Target, a BLUF domain-containing protein from Acinetobacter: MTFQLCYASKTTSPHHQILNDLRDILGEARDFNILHQVQGVLYFADEHFFQCLEGEEVIILHVLEKLHKDPRHHQIKLFRAGHVEQGHFSQWSMKYVRRNGKIQQYFESKGYKHFRPLSLDEQDIPTLLKLLYEIEQPEEFV

Starting design, a 77-residue minibinder: NEQARVLDEFADIVNLFAEDADEFGELLREFRRRPDPRIMRRIRSAVEDFQAGKLSEEEIRERLEEIGELIERELNQ

Co-folded model of the target and the binder:
């Protein structure tokens, strides 16, 4: 049993700043996640974040409080917060999934030309998580 | 060393903005083995312009497409 939190949000930064934001976010998240046995996935495309975090409930809820105060994004939409029997991302302190055609095709099948995670409902999330888990990419974002 | 840093930065830009980051990443991996100096200059210029905030998102994609085509042509010789 692990506590799982999924959310989407929109960046507040201009596109030339987004790369630095991602580097900072990934570095901070990986350091924190190793220390606190948190695992997860992050996807960024078309000015939007999607993230899933898994770990101890108290720790994940603490992270949620910090996410609401983080000025690098806004329009936060929560999809899932609760216990699950098995996590999806136990191999990663934070799996960063680079822009990917399978995710693009999923949103296109829903009628969206771009990555629009704020348009999703909770019932859409298991499919998105499966895609993010299955995507293999040879290089990690630094 | 300096060349590697520029290529790493360019790879990160590709990952954010290219239509197919995985496909472009394959091209860039092959390019790193024998970097053509003329293409390398275009990559450096694109990185510098991006970091300076001089490029719109469309202009970034256009630069990436142009560079990708140059790399493909070089690799297919």
């Amino acid at each position: 049993m692990t506590f799982q939190l999924c959310y989407a949000s929109k960046t507040t930064s201009p596109h030339h700043q987004i790369l630095n934001d991602l580097r900072d976010i990934l570095g901070e998240a990986r350091d924190f996640n190793i220390l606190h046995q948190v695992q997860g996935v992050l996807y960024f495309a078309d000015e939007h974040f999607f993230q899933c975090l898994e770990g101890e409930e108290v720790i994940i809820l603490h992270v949620l409080e910090k996410l609401h105060k983080d000025p690098r994004h806004h329009q936060i939409k929560l999809f899932r917060a609760g216990h699950v029997e098995q996590g999806h991302f136990s191999q990663w302190s934070m799996k960063y999934v680079r822009r990917n055609g399978k995710i693009q095709q999923y949103f296109e099948s829903k009628g969206y030309k771009h990555f629009r995670p704020l348009s999703l409902d909770e019932q859409d999330i298991p499919t998105l998580l499966k895609l993010l888990y299955e995507i293999e990419q040879p290089e990690e974002f630094v | 060393n300096e060349q590697a840093r520029v290529l790493d930065e360019f790879a990160d830009i590709v990952n954010l903005f290219a239509e197919d980051a995985d496909e472009f990443g394959e091209l860039l991996r092959e390019f790193r083995r024998r970097p053509d100096p003329r293409i390398m200059r275009r990559i450096r210029s694109a990185v510098e312009d991006f970091q300076a905030g001089k490029l719109s998102e469309e202009e970034i994609r256009e630069r990436l497409e142009e560079i990708g085509e140059l790399i493909e042509r070089e690799l297919n010789q």

The site on the target includes a helical stretch from His15 to Arg23, the strand residue Phe44, and a loop running from Arg98 to Asn100. Every structure and every change in binding here comes from computation, with nothing measured. Each trial makes substitutions in the best binder so far, called the baseline.

What does Gly25→Asn do in the binder's second helix?

Prediction: computed binding goes up, and this becomes the baseline. Glycine had no steady target contact, and asparagine only grazes target Arg98. Elsewhere, binder Asn15 and Ala21 gain backbone hydrogen bonds with target Arg99, and binder Asp20 bonds to target Gly101. The benefit may therefore be indirect, through better seating against this loop.

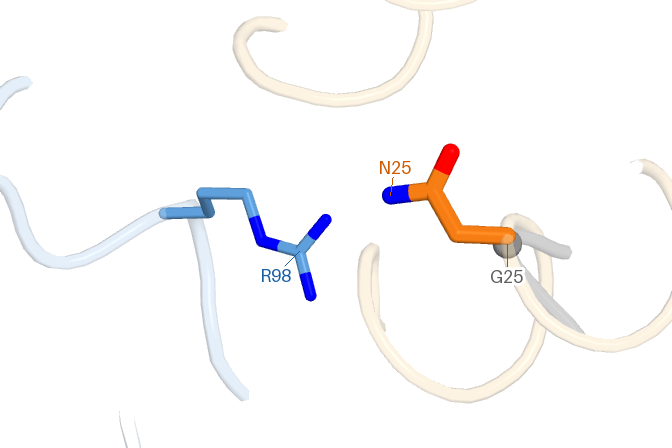
Gly25→Asn beside target Arg98, with the old side chain gray, the new one orange and target residues blue, as in all the close-ups. Only one of the repeated predictions is pictured each time, with dashes for its possible hydrogen bonds; the text goes by what most predictions agree on, which may be fewer bonds.

How does Leu16→Arg fare in the first helix?

Prediction: it is strongly deleterious. Leucine packed against target Leu19, Leu22 and Phe44, whereas the arginine variant cannot be placed reliably on the target. A long, charged side chain probably suits this hydrophobic patch poorly.

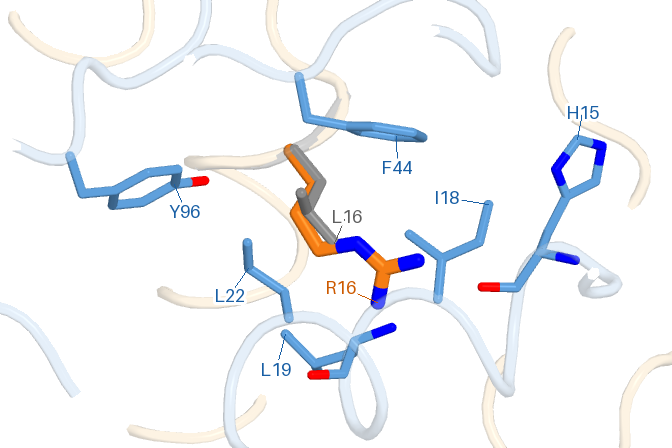
Leu16→Arg laid onto the earlier design's pose, with target Ile18, Leu19, Leu22 and Phe44.

What follows from Asp12→Met/Ala21→Asp?

Prediction: the pair destabilizes the complex. Methionine keeps position 12 against target Leu19 and reaches target Val142, but gives up the salt bridge to target Arg23. At the start of the second helix, Asp21 loses alanine's packing on target Arg98 and its backbone bond with Arg99. Either substitution could be responsible.

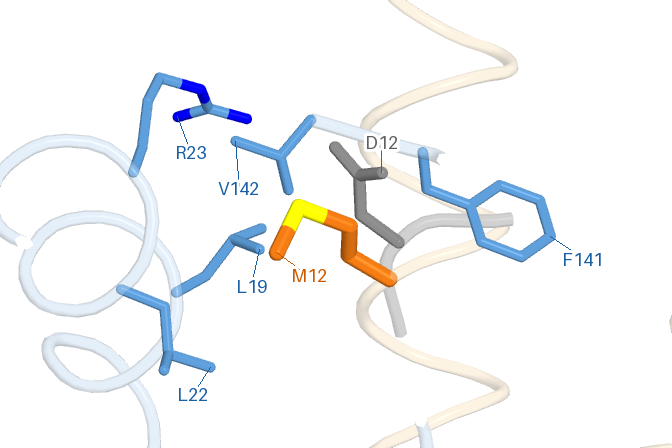
Asp12→Met with target Leu19, Arg23 and Val142.

What about adding a hydroxyl in the third helix, with Phe50→Tyr?

Prediction: this is beneficial and is carried forward. Phenylalanine lay against target His15 and His16. Tyrosine keeps that packing, extends it to target Leu19, and hydrogen-bonds to the backbone of His15 and Leu19. The likely advantage is a ring that can both cover the helix and engage its polar backbone.

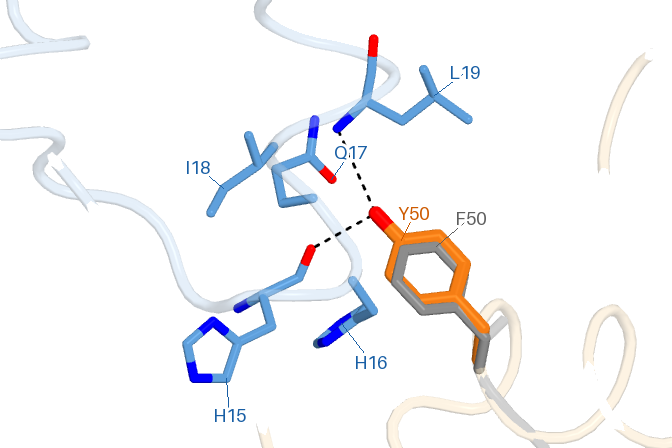
Phe50→Tyr against the target stretch from His15 to Leu19.

How does the complex respond to Glu9→Lys/Asp20→Glu?

Prediction: computed binding falls sharply, and no dependable arrangement emerges. Glu9, in the first helix, formed a salt bridge with target Arg23, while the loop residue Asp20 bonded to the backbone of target Gly101. Lysine facing arginine is a plausible source of repulsion, although the longer acid at 20 may also contribute.

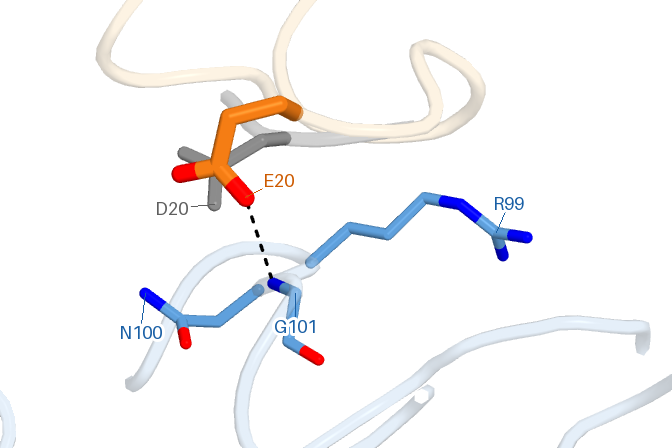
Asp20→Glu near target Arg99, Asn100 and Gly101.

What happens if Asn25→Gly restores the original residue?

Prediction: computed binding goes down. The light touch on target Arg98 disappears, as does a backbone hydrogen bond from binder Phe17 to target Arg99. This agrees with the first trial, and may reflect glycine's tendency to loosen a helix.

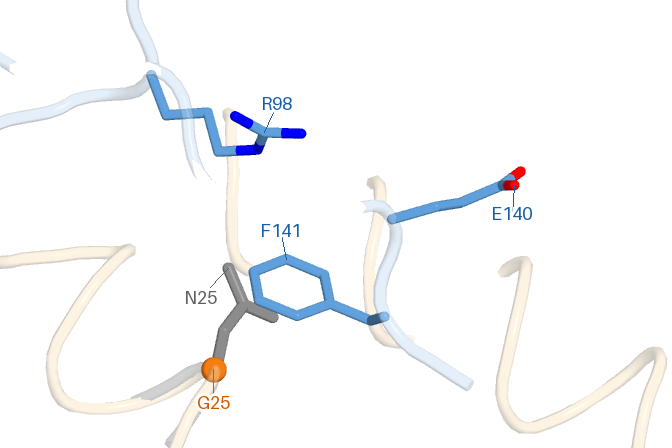
Asn25→Gly with target Arg98, Glu140 and Phe141.

What does Ser56→Tyr do in the loop before the last helix?

Prediction: it is essentially neutral, so serine stays. Both side chains merely brush target His15, and the larger ring finds no further packing.

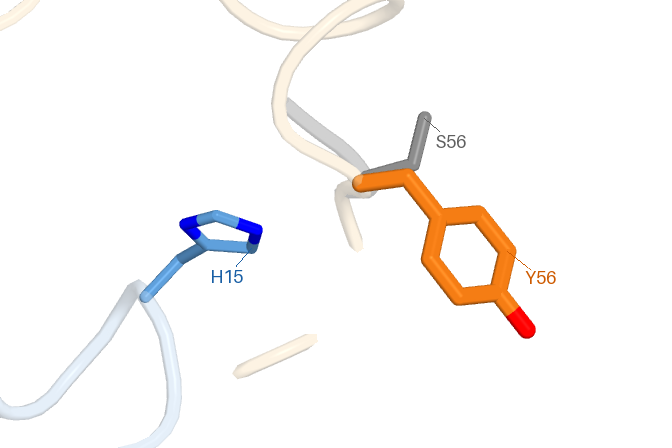
Ser56→Tyr beside target His15.

What comes of Asn15→Gln/Tyr50→Ser/Gln51→Ser?

Prediction: the complex is greatly destabilized, and the binder's placement becomes uncertain. In the baseline, Asn15 rests on target Arg98 and shares a backbone bond with Arg99, Tyr50 covers the target helix, and Gln51 skims target His16. Removing the tyrosine ring seems the likeliest cause, but this trial cannot separate the three.

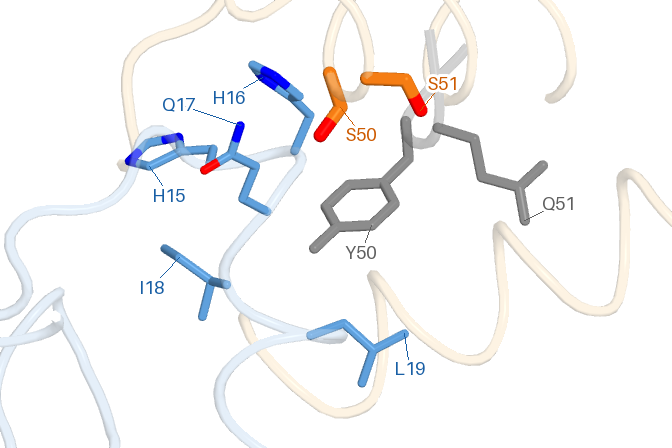
Tyr50→Ser/Gln51→Ser facing target residues His15 to Leu19.

How does Asp22→Glu/Gly53→Arg turn out?

Prediction: the combination is strongly deleterious. Position 22, in the second helix, trades a salt bridge with target Arg98 for a hydrogen bond to target Asn100. In the loop after the third helix, Arg53 packs against target His16, which glycine hardly reached. Meanwhile binder Asn15, Phe17 and Asp20 lose their bonds to target Arg99 and Gly101, which may outweigh the new contacts.

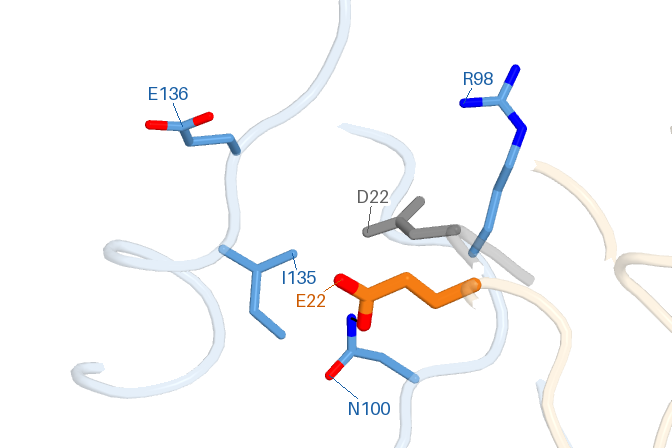
Asp22→Glu with target Arg98 and Asn100.

What is the effect of Asp8→Gln/Gln51→Phe?

Prediction: together they stabilize the complex, giving a new baseline. Position 8, in the first helix, has no steady target contact before or after. Position 51 goes from grazing target His16 to packing on target Leu19. That hydrophobic contact is a plausible explanation, though neither substitution is tested alone.

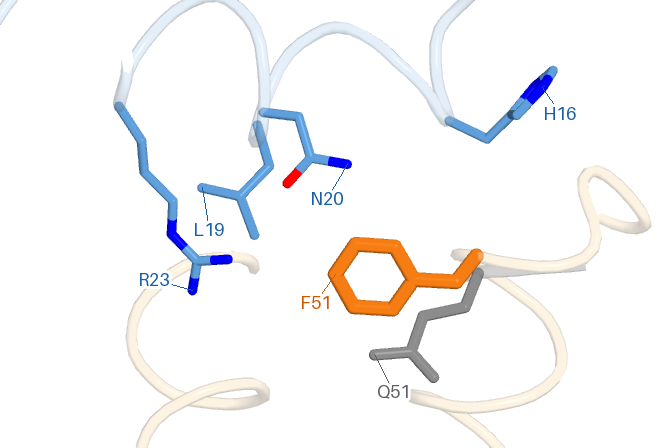
Gln51→Phe among target His16, Leu19, Asn20 and Arg23.

Where does Gly53→Ser/Glu57→Arg lead?

Prediction: computed binding drops steeply. Ser53 adds packing and a hydrogen bond with target His16. In the last helix, Glu57 lay against target His15 and near the like charges of target Asp46 and Glu47; arginine gains a salt bridge to Asp46 but loses the His15 packing. Binder Asn15 and Ala21 also lose their backbone bonds with target Arg99. Attractive local contacts may come at the expense of the overall fit.

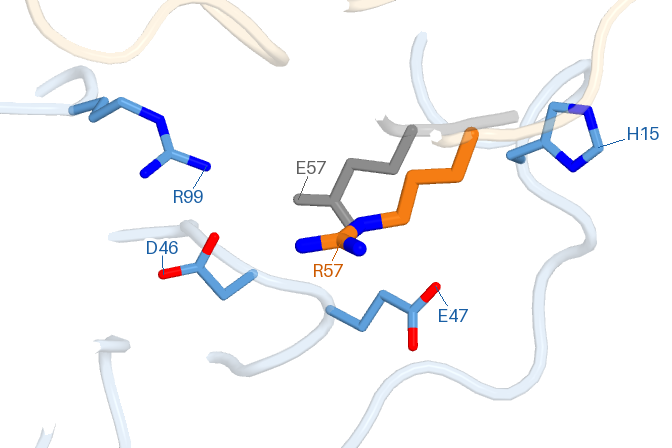
Glu57→Arg with target His15, Asp46 and Glu47.

And what of an acid at position 16, with Leu16→Glu?

Prediction: this severely destabilizes the complex. Leucine nestled among target Ile18, Leu19, Leu22 and Phe44, while glutamate leaves the binder without a convincing placement. Since both charges fare badly here, the patch appears to call for a nonpolar side chain.

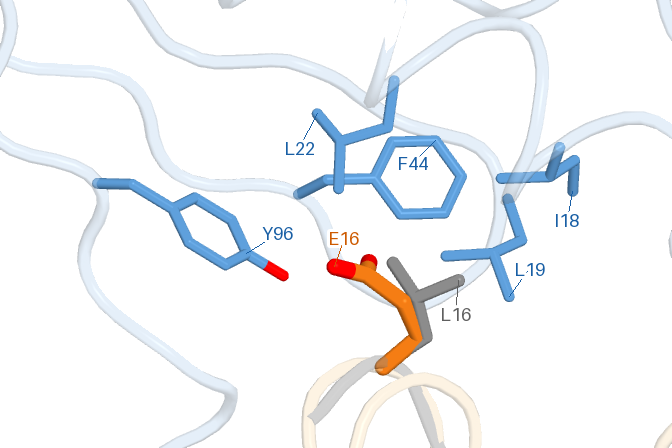
Leu16→Glu laid onto the earlier design's pose, with target Ile18, Leu19, Leu22 and Phe44.

What does lengthening an acid by Asp12→Glu do?

Prediction: it is deleterious. Both residues pack on target Leu19 and form a salt bridge with target Arg23. Farther away, binder Asp22 gains contacts with target Gln137 and Pro138, while binder Asn15 loses its backbone bond with target Arg99. These contacts do not clearly explain the decline.

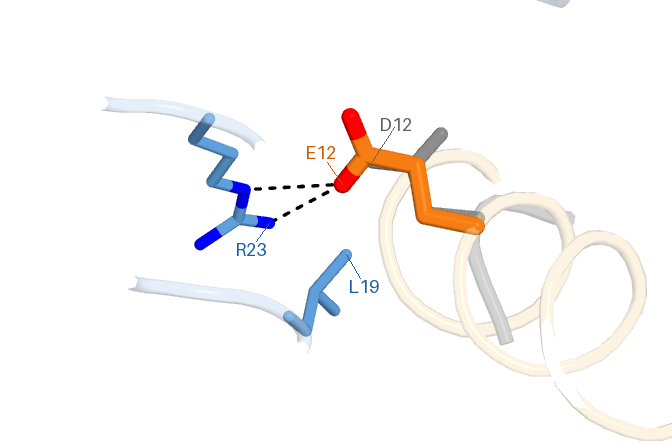
Asp12→Glu beside target Leu19 and Arg23.

How do Glu9→Asp/Ala18→Asp/Asp22→Glu work out together?

Prediction: computed binding rises, and all three join the baseline. Asp9 keeps the salt bridge to target Arg23. The loop residue Asp18 loses alanine's backbone bond to target Arg99. Glu22 leaves target Arg98 to pack on Asn100 and hydrogen-bond with it and with the Gly101 backbone. Binder Leu16 and Glu19 gain backbone bonds to target Arg99 and Gln104 respectively, as Asn15 and Ala21 lose theirs with Arg99. The credit belongs to the set, especially since Glu22 also appeared in an unfavorable pair.

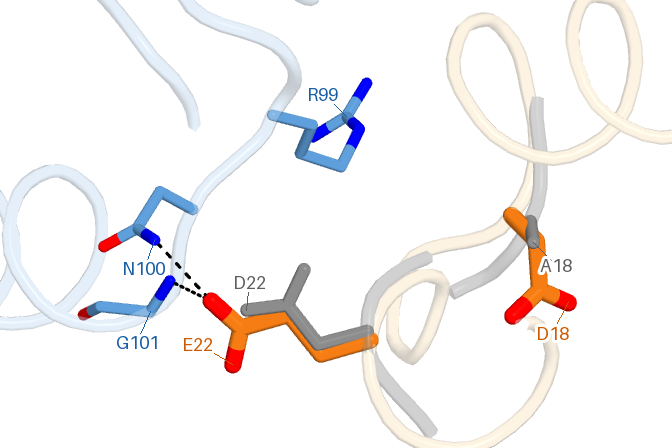
Asp22→Glu/Ala18→Asp near target Arg99, Asn100 and Gly101, with the old binder laid onto the new pose.

What does Asn76→Ala do near the end of the last helix?

Prediction: computed binding is about the same, and the baseline stands. Neither residue has steady contact with the target, which fits the result.

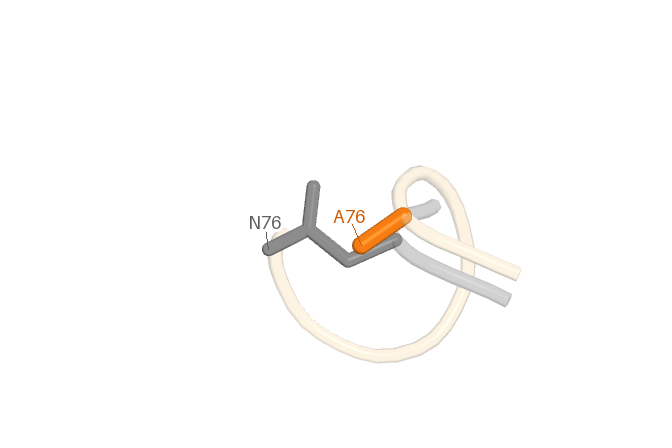
Asn76→Ala, with no target residue close enough to be drawn.

How does Gly53→Arg behave on its own?

Prediction: it destabilizes the complex. Where glycine skimmed target His16, arginine packs on target Asn20, and the binder shifts. Binder Asp12 switches its salt bridge from target Arg23 to Arg98, Asn15 comes off Arg98, and Leu16 loses its bond to target Arg99. New contacts by binder Tyr50 and Phe51 apparently do not compensate.

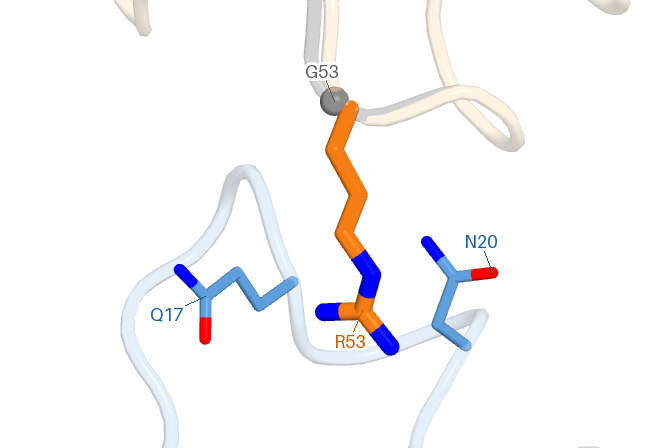
Gly53→Arg near target Gln17 and Asn20, with the old binder laid onto the new pose.

What results from Glu19→His/Gly53→Thr, both in loops?

Prediction: the pair is markedly deleterious. Position 19 loses its backbone hydrogen bond to target Gln104, with histidine only brushing Gln104 and Arg99. Threonine, like glycine, scarcely reaches target His16, and binder Tyr50 stops packing on target His15. Every variant replacing Gly53 has fared worse, hinting that this loop needs glycine's small size or flexibility, though only arginine is tested alone.

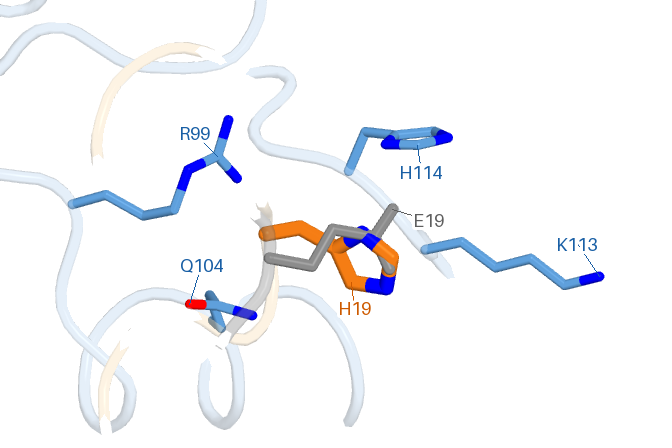
Glu19→His with target Arg99, Gln104, Lys113 and His114.

The best design overall carries Asp8→Gln/Glu9→Asp/Ala18→Asp/Asp22→Glu/Gly25→Asn/Phe50→Tyr/Gln51→Phe. It is predicted to bind far better than the starting design, with a confidently modelled interface.

Final design: NEQARVLQDFADIVNLFDEDAEEFNELLREFRRRPDPRIMRRIRSAVEDYFAGKLSEEEIRERLEEIGELIERELNQ

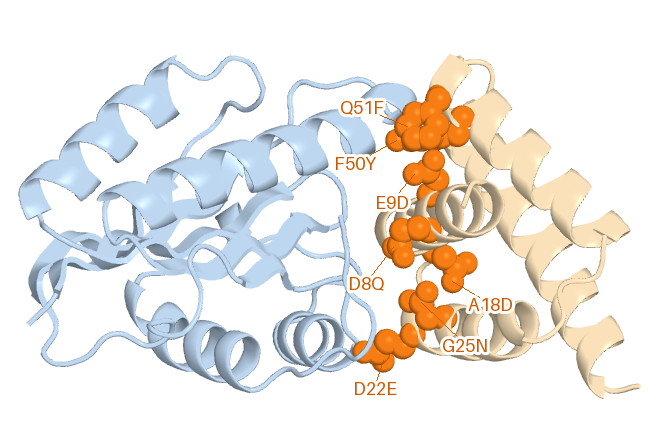
The whole final complex, with the target pale blue, the binder pale orange and side chains that differ from the start as orange spheres.

So what does this target want from a binder? The predictions favor a hydrophobic center: leucine at binder position 16 against target Ile18, Leu19 and Phe44, and tyrosine at 50 to pack on the target helix and bond to its backbone. Phenylalanine at 51 adds cover over target Leu19, though its support comes from a paired substitution.

Around that center, they favor acids at binder positions 9 and 12 facing target Arg23, with aspartate preferred at 12. The target stretch from Arg98 to Gln104 takes hydrogen bonds from the backbone of binder Leu16 and Glu19 and from Glu22, while binder Asn15 rests on Arg98. Asparagine is preferred to glycine at 25, and the substitutions tried at 56 and 76 make little difference.

The predictions argue against a charge at 16 or arginine at 53. With less certainty, they also discourage other replacements of Gly53, charge reversal at 9 or 57, and loss of the ring at 50. Above all, they caution against gaining a local contact while losing hydrogen bonds around target Arg99 that nothing replaces.